Client: An arginine stands out on one strand of this site, a long, charged side chain beside a patch of alanine, methionine and proline. The target is an acyl-CoA thioester hydrolase from Alphaproteobacteria, and the binder is a nanobody.

Target sequence: MPHIHSLRVYYEDTDMAGIVYYANYLKFIERGRSEWVRDLGVDQNALKDEQGIVFAVRRVEADYLAPARLDDLLDVETRLVQVKGASFVMEQRVMRGERVLFAARVVVATMTTDGRPARIPAYIRARM

Starting nanobody: EVQLVESGGGLVQAGGSLRLSCVASGITYGLDYMAWYRQPPGNERDWVATIFGERTFYADSVKGRFTVSRDNAKNTLYLQMNSLEPEDTATYYCWDGLSEIWGQGTLVTVSS

Backbone model:
Amino acid sequence: MPHIHSLRVYYEDTDMAGIVYYANYLKFIERGRSEWVRDLGVDQNALKDEQGIVFAVRRVEADYLAPARLDDLLDVETRLVQVKGASFVMEQRVMRGERVLFAARVVVATMTTDGRPARIPAYIRARM
Amino acid sequence: EVQLVESGGGLVQAGGSLRLSCVASGITYGLDYMAWYRQPPGNERDWVATIFGERTFYADSVKGRFTVSRDNAKNTLYLQMNSLEPEDTATYYCWDGLSEIWGQGTLVTVSS
Repeated sequence: MPHIHSLRVYYEDTDMAGIVYYANYLKFIERGRSEWVRDLGVDQNALKDEQGIVFAVRRVEADYLAPARLDDLLDVETRLVQVKGASFVMEQRVMRGERVLFAARVVVATMTTDGRPARIPAYIRARM
Repeated sequence: EVQLVESGGGLVQAGGSLRLSCVASGITYGLDYMAWYRQPPGNERDWVATIFGERTFYADSVKGRFTVSRDNAKNTLYLQMNSLEPEDTATYYCWDGLSEIWGQGTLVTVSS
């Protein structure tokens, strides 16, 4: 069952053409992932400070399918599609109603703060 | 299918240098998250170095002596090993972080 994070497009999100500046879709999906992690009960600050583990986006493959404009109500859909030992893969979509405006496949690495690949902690893996 | 093949190992005297190569096949997304590990004889596999995007990271025991790099045009990850010491003797493995596939390893022996 996919996670949904909803937002409204504000003036600051748009460019001179009146549509969402392409890079802001990456911010929208970041918020979606952050809320997904929060809903798992994971405090990323505590994970870093207490276990020395961070999540880092390694790869985003994206398609820009249709524009979004000021006052559009958007849903950011997040689906976990694969869990590995030191990474996981998500599919994310930004939608207006049923229309997909932006689609991405995102690979997230799990690493120690000093750069060693790390296993996803068991308590987190269990909730995924 | 991702495959990783290491080469460049051999016998070298202490203080010497070697350059290891890891040729990757089946990777279409670039060598963006990769690591070197080593397994000393009779011991567990130890982390050596990571390349993550434009950043590199090193175990304390190799900092200043080893350098990880890549050539995406050749689909090859490198480990430049300088000022080699007998404790660097190990089988060296490359690891791809996106596929989590290991190479077969290449043996480095550093004589005193």

Numbering each chain sequentially, without an antibody scheme, how do they meet?

Consultant: All structures and outcomes here are computed, and none has been checked by experiment. That arginine is the target's Arg58, which forms a salt bridge with the binder's Asp32. The binder's Tyr33 and Phe52 lie against it and against target Ala109 and Met111. Binder residues Trp47, Thr50 and Phe57 meet the target loop around Gly115, while CDR3, the third binding loop, reaches the target loop from Lys84 to Ala86.

Client: What does Tyr29Ser + Leu98Gly do to the nanobody?

Consultant: It is predicted to improve binding and becomes the reference, the design that further mutants build on. In CDR1, Ser29 only grazes target Arg59, where tyrosine made a backbone hydrogen bond. In CDR3, Gly98 gives up leucine's contact with target Arg58 and Val107 but keeps its backbone bond to Lys84. Binder Glu100 gains contact with target Ala86. These changes, mostly losses, do not readily explain the gain.

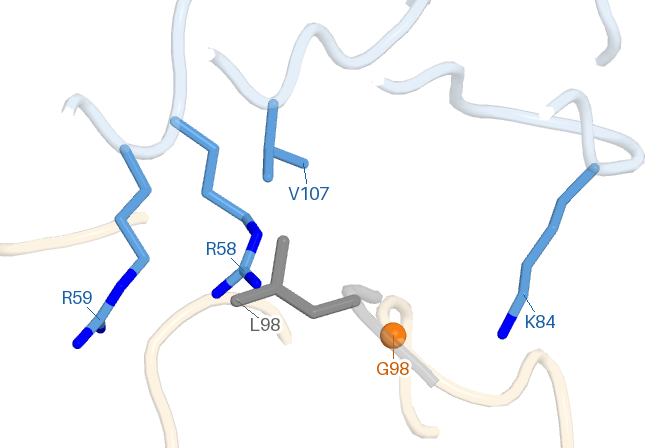
Leu98Gly near target Arg58, Lys84 and Val107, with the old side chain gray, the new residue orange and the target blue. Here and below, any dashes link polar atoms that lie close in one sampled model; the discussion ignores those that don't recur across predictions.

Client: And Phe52Val + Glu100Gln?

Consultant: Predicted binding is much weaker. In CDR2, Phe52 spans target Ala56, Val57, Arg58, Ala109 and Met111, whereas valine reaches only Met111. In CDR3, Gln100 keeps glutamate's hydrogen bond to the target backbone at Ala86 but loses the one at Gly85. Either loss could be responsible.

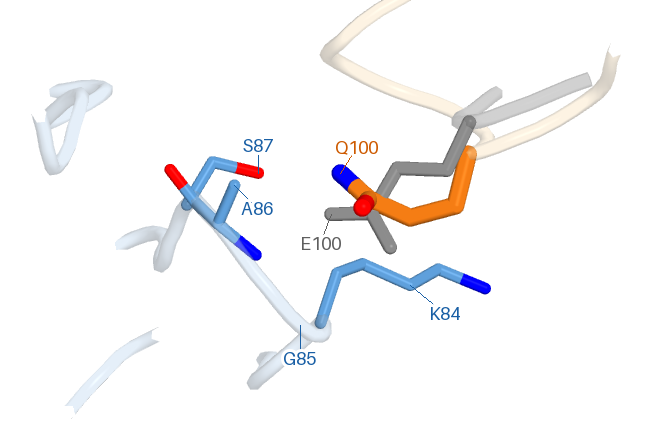
Glu100Gln beside target Lys84, Gly85 and Ala86.

Client: How does Phe57Leu + Glu100Lys fare?

Consultant: It comes out far behind in the prediction, with no reliable placement on the target. Lysine cannot accept glutamate's hydrogen bonds, and leucine removes a CDR2 ring that rests on target Met111, Asp114 and Gly115, so both are plausible causes.

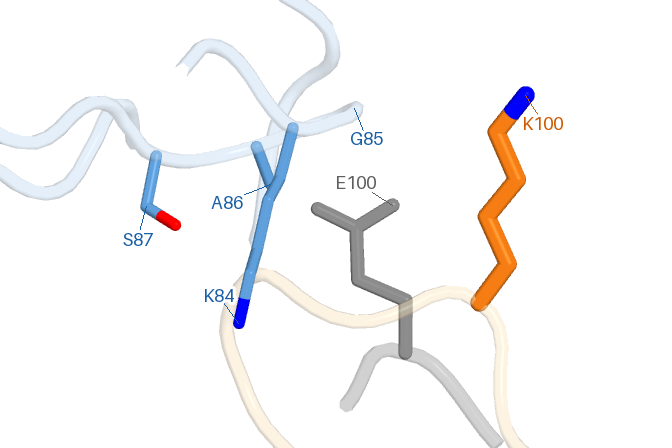
Glu100Lys with target Lys84 through Ser87.

Client: What about Glu100Leu alone?

Consultant: Predicted affinity decreases sharply. Leucine touches only target Gly85 and makes neither hydrogen bond. This suggests that the loop's backbone NH groups need an acceptor, which a hydrocarbon side chain cannot supply.

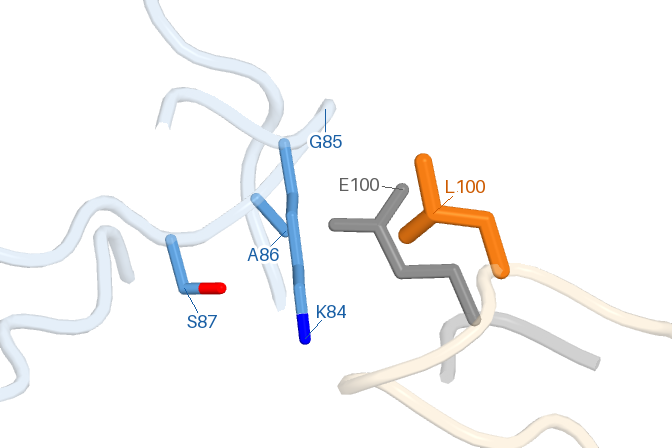
Glu100Leu facing target Lys84, Gly85 and Ala86.

Client: What happens with Asp32Tyr + Thr50Lys?

Consultant: The pair is predicted to impair binding severely, and the complex is too uncertain to read. In the reference, Asp32 in CDR1 forms salt bridges with target Arg58 and Arg59, and Thr50 in CDR2 hydrogen-bonds to the backbone of target Gly115. Lost charge pairing or added bulk could be to blame.

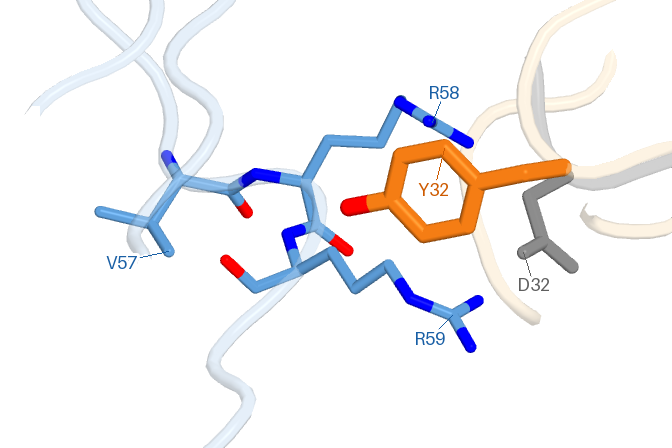
Asp32Tyr laid onto the reference pose, near target Arg58 and Arg59.

Client: And Phe52Glu?

Consultant: This mutant falls far behind in the prediction. Of the ring's target partners, glutamate retains only Met111. A carboxylate might seem a match for target Arg58, but no salt bridge appears, and the charge probably sits poorly on this largely nonpolar patch.

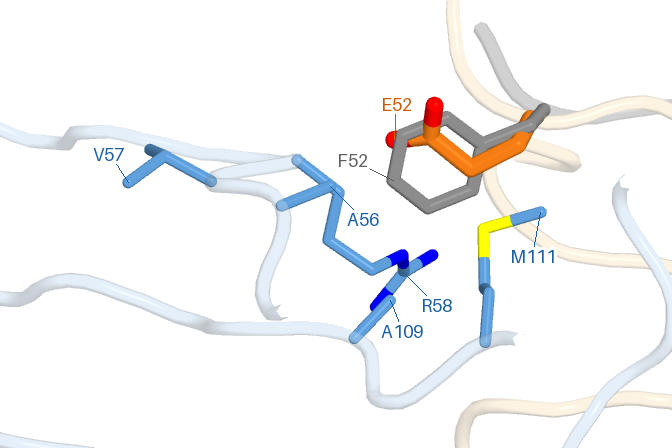
Phe52Glu with target Ala56, Arg58, Ala109 and Met111.

Client: What does Asp32Trp + Phe52Arg give?

Consultant: Much weaker predicted binding, without a dependable pose. The binder loses both an acid and a ring beside target Arg58, and the added positive charge may repel that arginine.

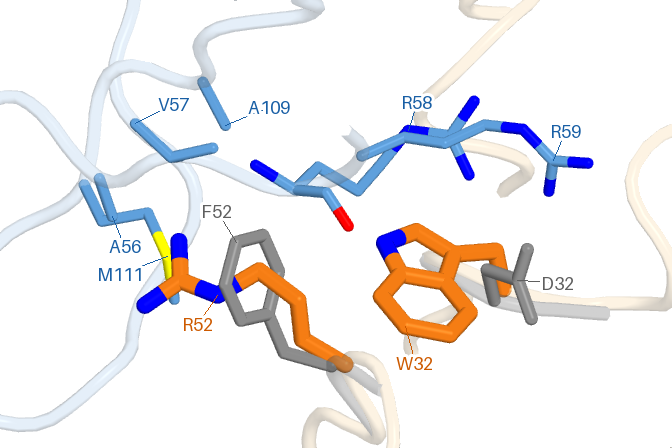
Asp32Trp + Phe52Arg laid onto the reference pose, near target Arg58, Arg59 and Met111.

Client: How about Tyr33Leu?

Consultant: Predicted affinity decreases. This CDR1 residue still touches target Arg58 but no longer reaches Ala109 or Pro117. Being hydrophobic is apparently not enough without the reach of a ring.

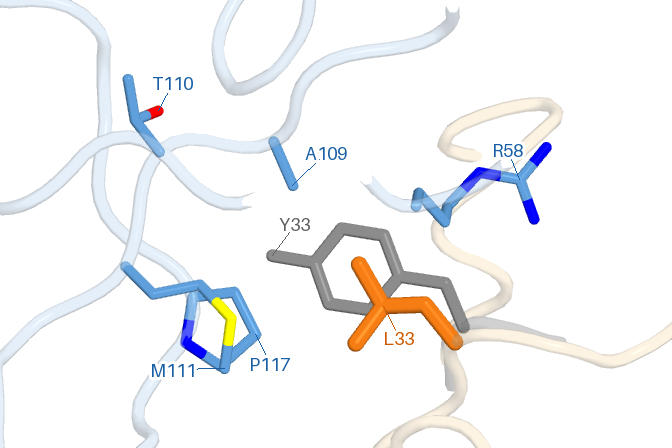
Tyr33Leu among target Arg58, Ala109 and Pro117.

Client: And Asp32Gly + Phe52Tyr?

Consultant: Together they are predicted to impair binding greatly. Gly32 loses the salt bridges to the target's arginines. Tyr52 gains a hydrogen bond to the backbone of target Val57 and stays against Arg58 and Met111, but leaves Ala56 and Ala109. The tyrosine's own effect cannot be separated out.

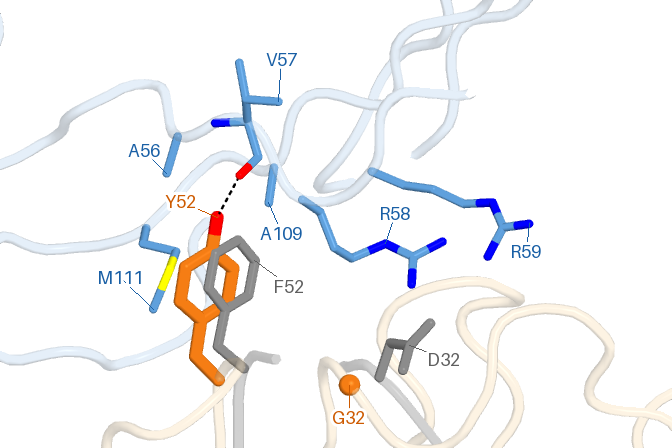
Asp32Gly + Phe52Tyr beside target Val57, Arg58, Arg59 and Met111.

Client: Where does Phe52Ile + Gly97Pro land?

Consultant: Far behind in the prediction. Ile52 keeps only target Arg58 and Met111. In CDR3, where Gly97 just brushes target Ser87, proline meets Pro117 and makes a main-chain hydrogen bond with Ala86. Binder Gly98 shifts its backbone bond from target Lys84 to Gly85. The new contacts may fail to repay the lost ring, or proline may carry its own cost.

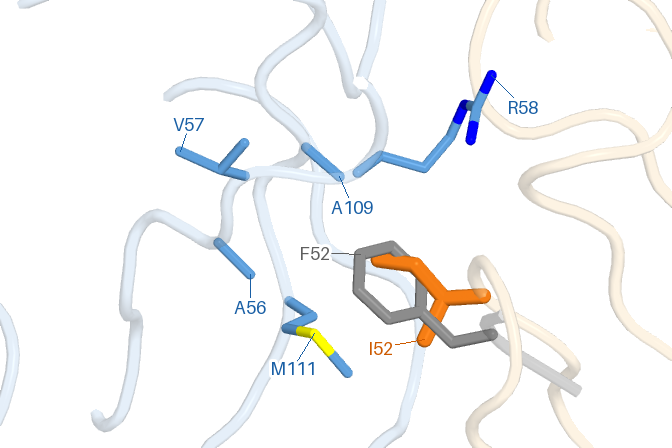
Phe52Ile with target Ala56, Arg58, Ala109 and Met111.

Client: What about Phe57Ile?

Consultant: Predicted binding is far weaker. Isoleucine holds on to target Gly115 but loses Met111 and Asp114, and binder Trp47 also loses Asp114. A compact, branched side chain seems to cover this loop less well than a flat ring.

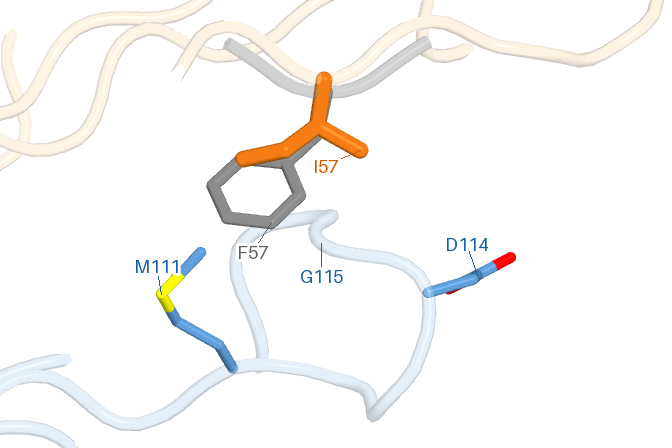
Phe57Ile against target Met111, Asp114 and Gly115.

Client: And Thr50Ile + Gly98Ala?

Consultant: Predicted affinity decreases steeply, and no trustworthy arrangement emerges. Isoleucine lacks the hydroxyl that bonds to target Gly115, while alanine adds a methyl where the binder's backbone bonds to target Lys84. The missing hydroxyl is a reasonable suspect, though this mutant does not isolate it.

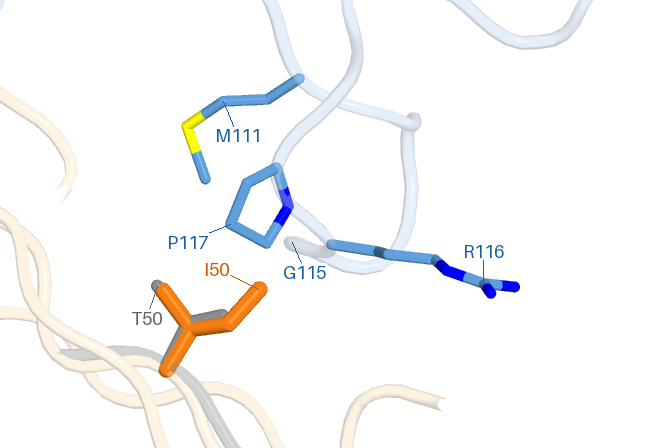
Thr50Ile laid onto the reference pose, near target Gly115, Arg116 and Pro117.

Client: What does Tyr33Trp do?

Consultant: It comes out ahead in the prediction and is carried forward into the reference. Tryptophan keeps target Arg58, Ala109 and Pro117 and adds Ala86 and Met111. Its larger ring system probably covers more of the nonpolar surface between the strands and loops.

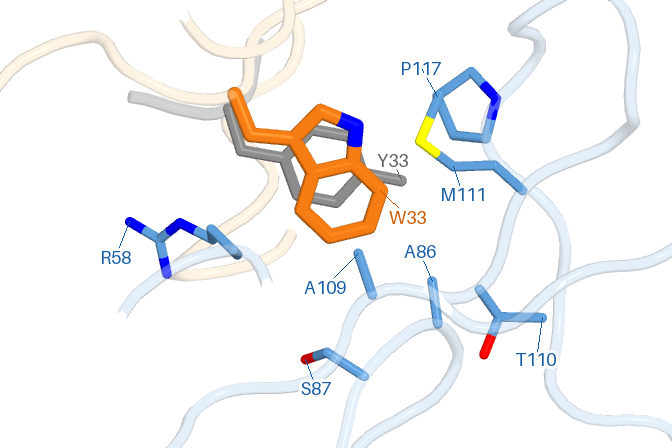
Tyr33Trp among target Arg58, Ala86, Ala109, Met111 and Pro117.

Client: On that background, how is Phe57Leu?

Consultant: Predicted binding is weaker. Leucine stays on target Gly115 but loses Asp114, and binder Ser29 loses a backbone hydrogen bond to target Arg59. As with isoleucine, an aliphatic side chain seems a poor substitute for the ring.

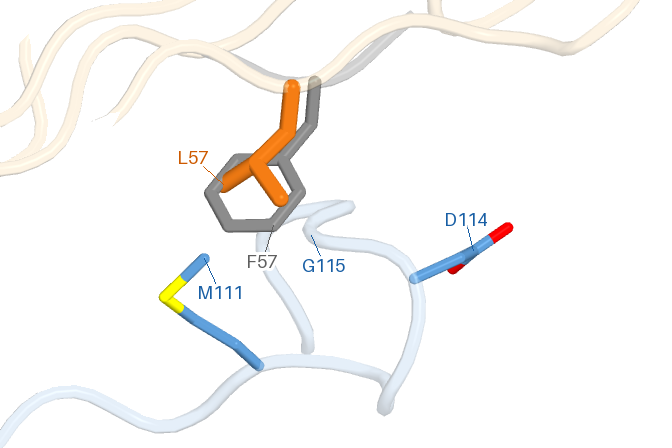
Phe57Leu beside target Met111, Asp114 and Gly115.

Client: And Gly53Lys + Phe57Tyr?

Consultant: Predicted affinity increases, so both substitutions join the reference. In CDR2, Gly53 has no stable partner, whereas lysine lies along target Arg58 and hydrogen-bonds to the backbone of target Val57. The binder's Tyr57 keeps target Asp114 and Gly115 and adds Met111, although Ser29 loses touch with target Arg59. Either substitution, or both, could supply the gain.

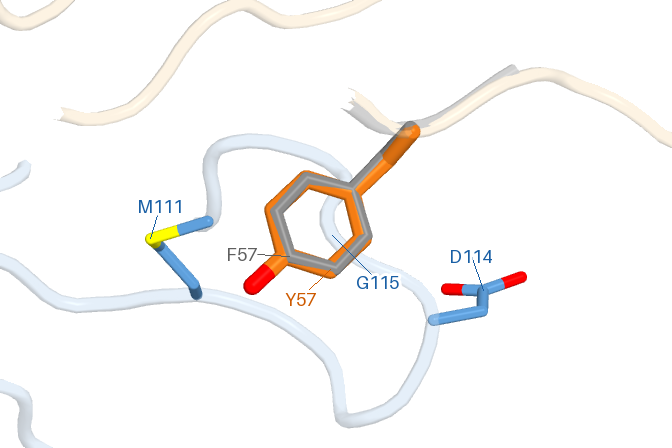
Phe57Tyr with target Met111, Asp114 and Gly115.

Client: What happens with Trp33Thr?

Consultant: It is predicted to impair binding heavily. Threonine touches only target Arg58, giving up Ala86, Ala109, Met111 and Pro117. New hydrogen bonds from binder Glu100 to target Ser87 apparently cannot compensate for that uncovered surface.

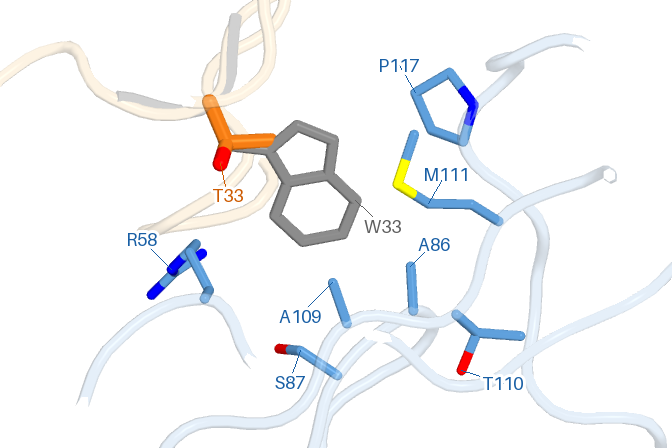
Trp33Thr among target Arg58, Ala86, Ala109, Met111 and Pro117.

Client: How about Trp33Tyr + Phe52Val?

Consultant: The prediction puts it far behind. Tyr33 bonds to the backbone of target Thr110 but loses Ala86 and Met111, while Val52 again reaches only Met111. Shrinking both side chains probably hollows out the center of the interface.

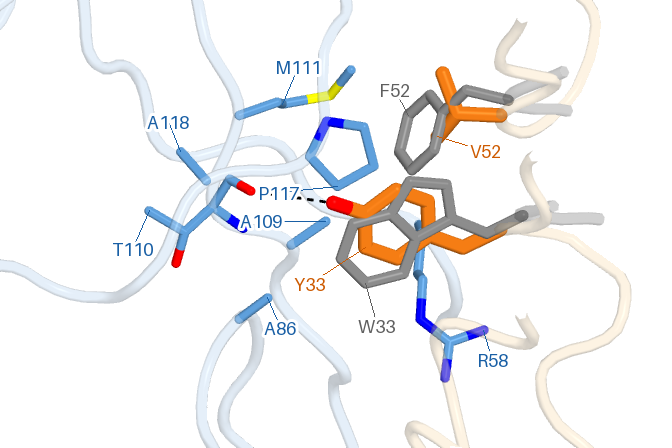
Trp33Tyr + Phe52Val near target Arg58, Ala109, Thr110 and Met111.

Client: And Thr50Glu?

Consultant: Predicted binding is much weaker, and the nanobody has no clear position on the target. Threonine's small hydroxyl-bearing side chain bonds to the backbone of target Gly115, and a longer, charged one presumably fits badly there.

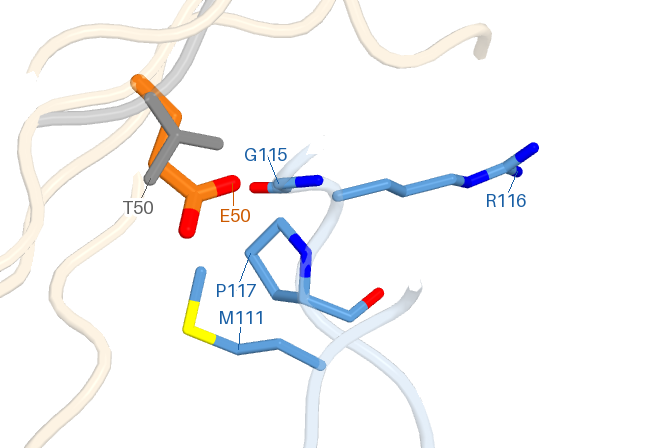
Thr50Glu laid onto the reference pose, beside target Met111, Gly115 and Arg116.

Client: What does Phe52Ile do by itself?

Consultant: Predicted affinity decreases. Isoleucine retains target Arg58 and Met111 but loses Ala56 and Ala109, and binder Trp33 slips off Met111. The phenyl ring may therefore support its neighbors as well as making its own contacts.

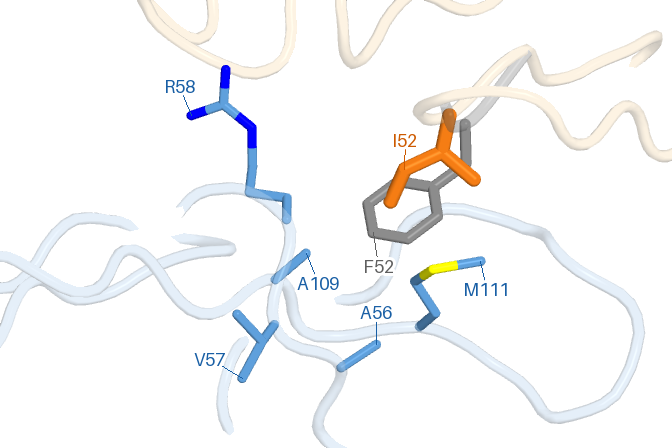
Phe52Ile facing target Ala56, Arg58, Ala109 and Met111.

Client: Which design is best overall?

Consultant: The one carrying Tyr29Ser + Tyr33Trp + Gly53Lys + Phe57Tyr + Leu98Gly, whose predicted binding is far stronger than the starting nanobody's, with a confidently modelled interface.

Its sequence is: EVQLVESGGGLVQAGGSLRLSCVASGITSGLDWMAWYRQPPGNERDWVATIFKERTYYADSVKGRFTVSRDNAKNTLYLQMNSLEPEDTATYYCWDGGSEIWGQGTLVTVSS

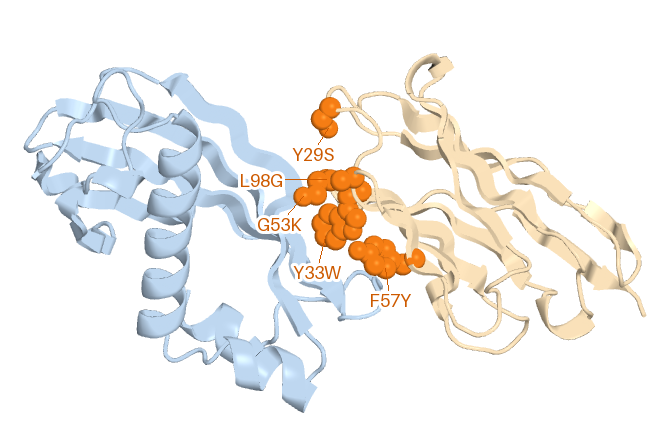
The whole final complex, with the target pale blue, the binder pale orange and side chains that differ from the start as orange spheres.

Client: So what does this target want from a binder?

Consultant: The predictions favor broad aromatic cover over the target's Arg58, Ala109, Met111 and Pro117, best supplied by tryptophan at binder position 33 and phenylalanine at 52. They also favor a ring at binder position 57, against target Asp114 and Gly115. Smaller, nonaromatic replacements fall behind at each of these positions.

Around that center, they favor polar side chains that bond to the target's backbone: the binder's small Thr50 at Gly115, and its Glu100 at Gly85 and Ala86. Binder Asp32 and Lys53 appear to suit the surroundings of target Arg58, and small residues are accommodated at binder positions 29 and 98, though that evidence comes only from paired substitutions.

The predictions argue against trimming the rings, putting a charge at 52, placing bulk or charge at 50, or removing the acceptor at 100. An extra hydrogen bond elsewhere does not rescue any mutant here that gives up a central ring.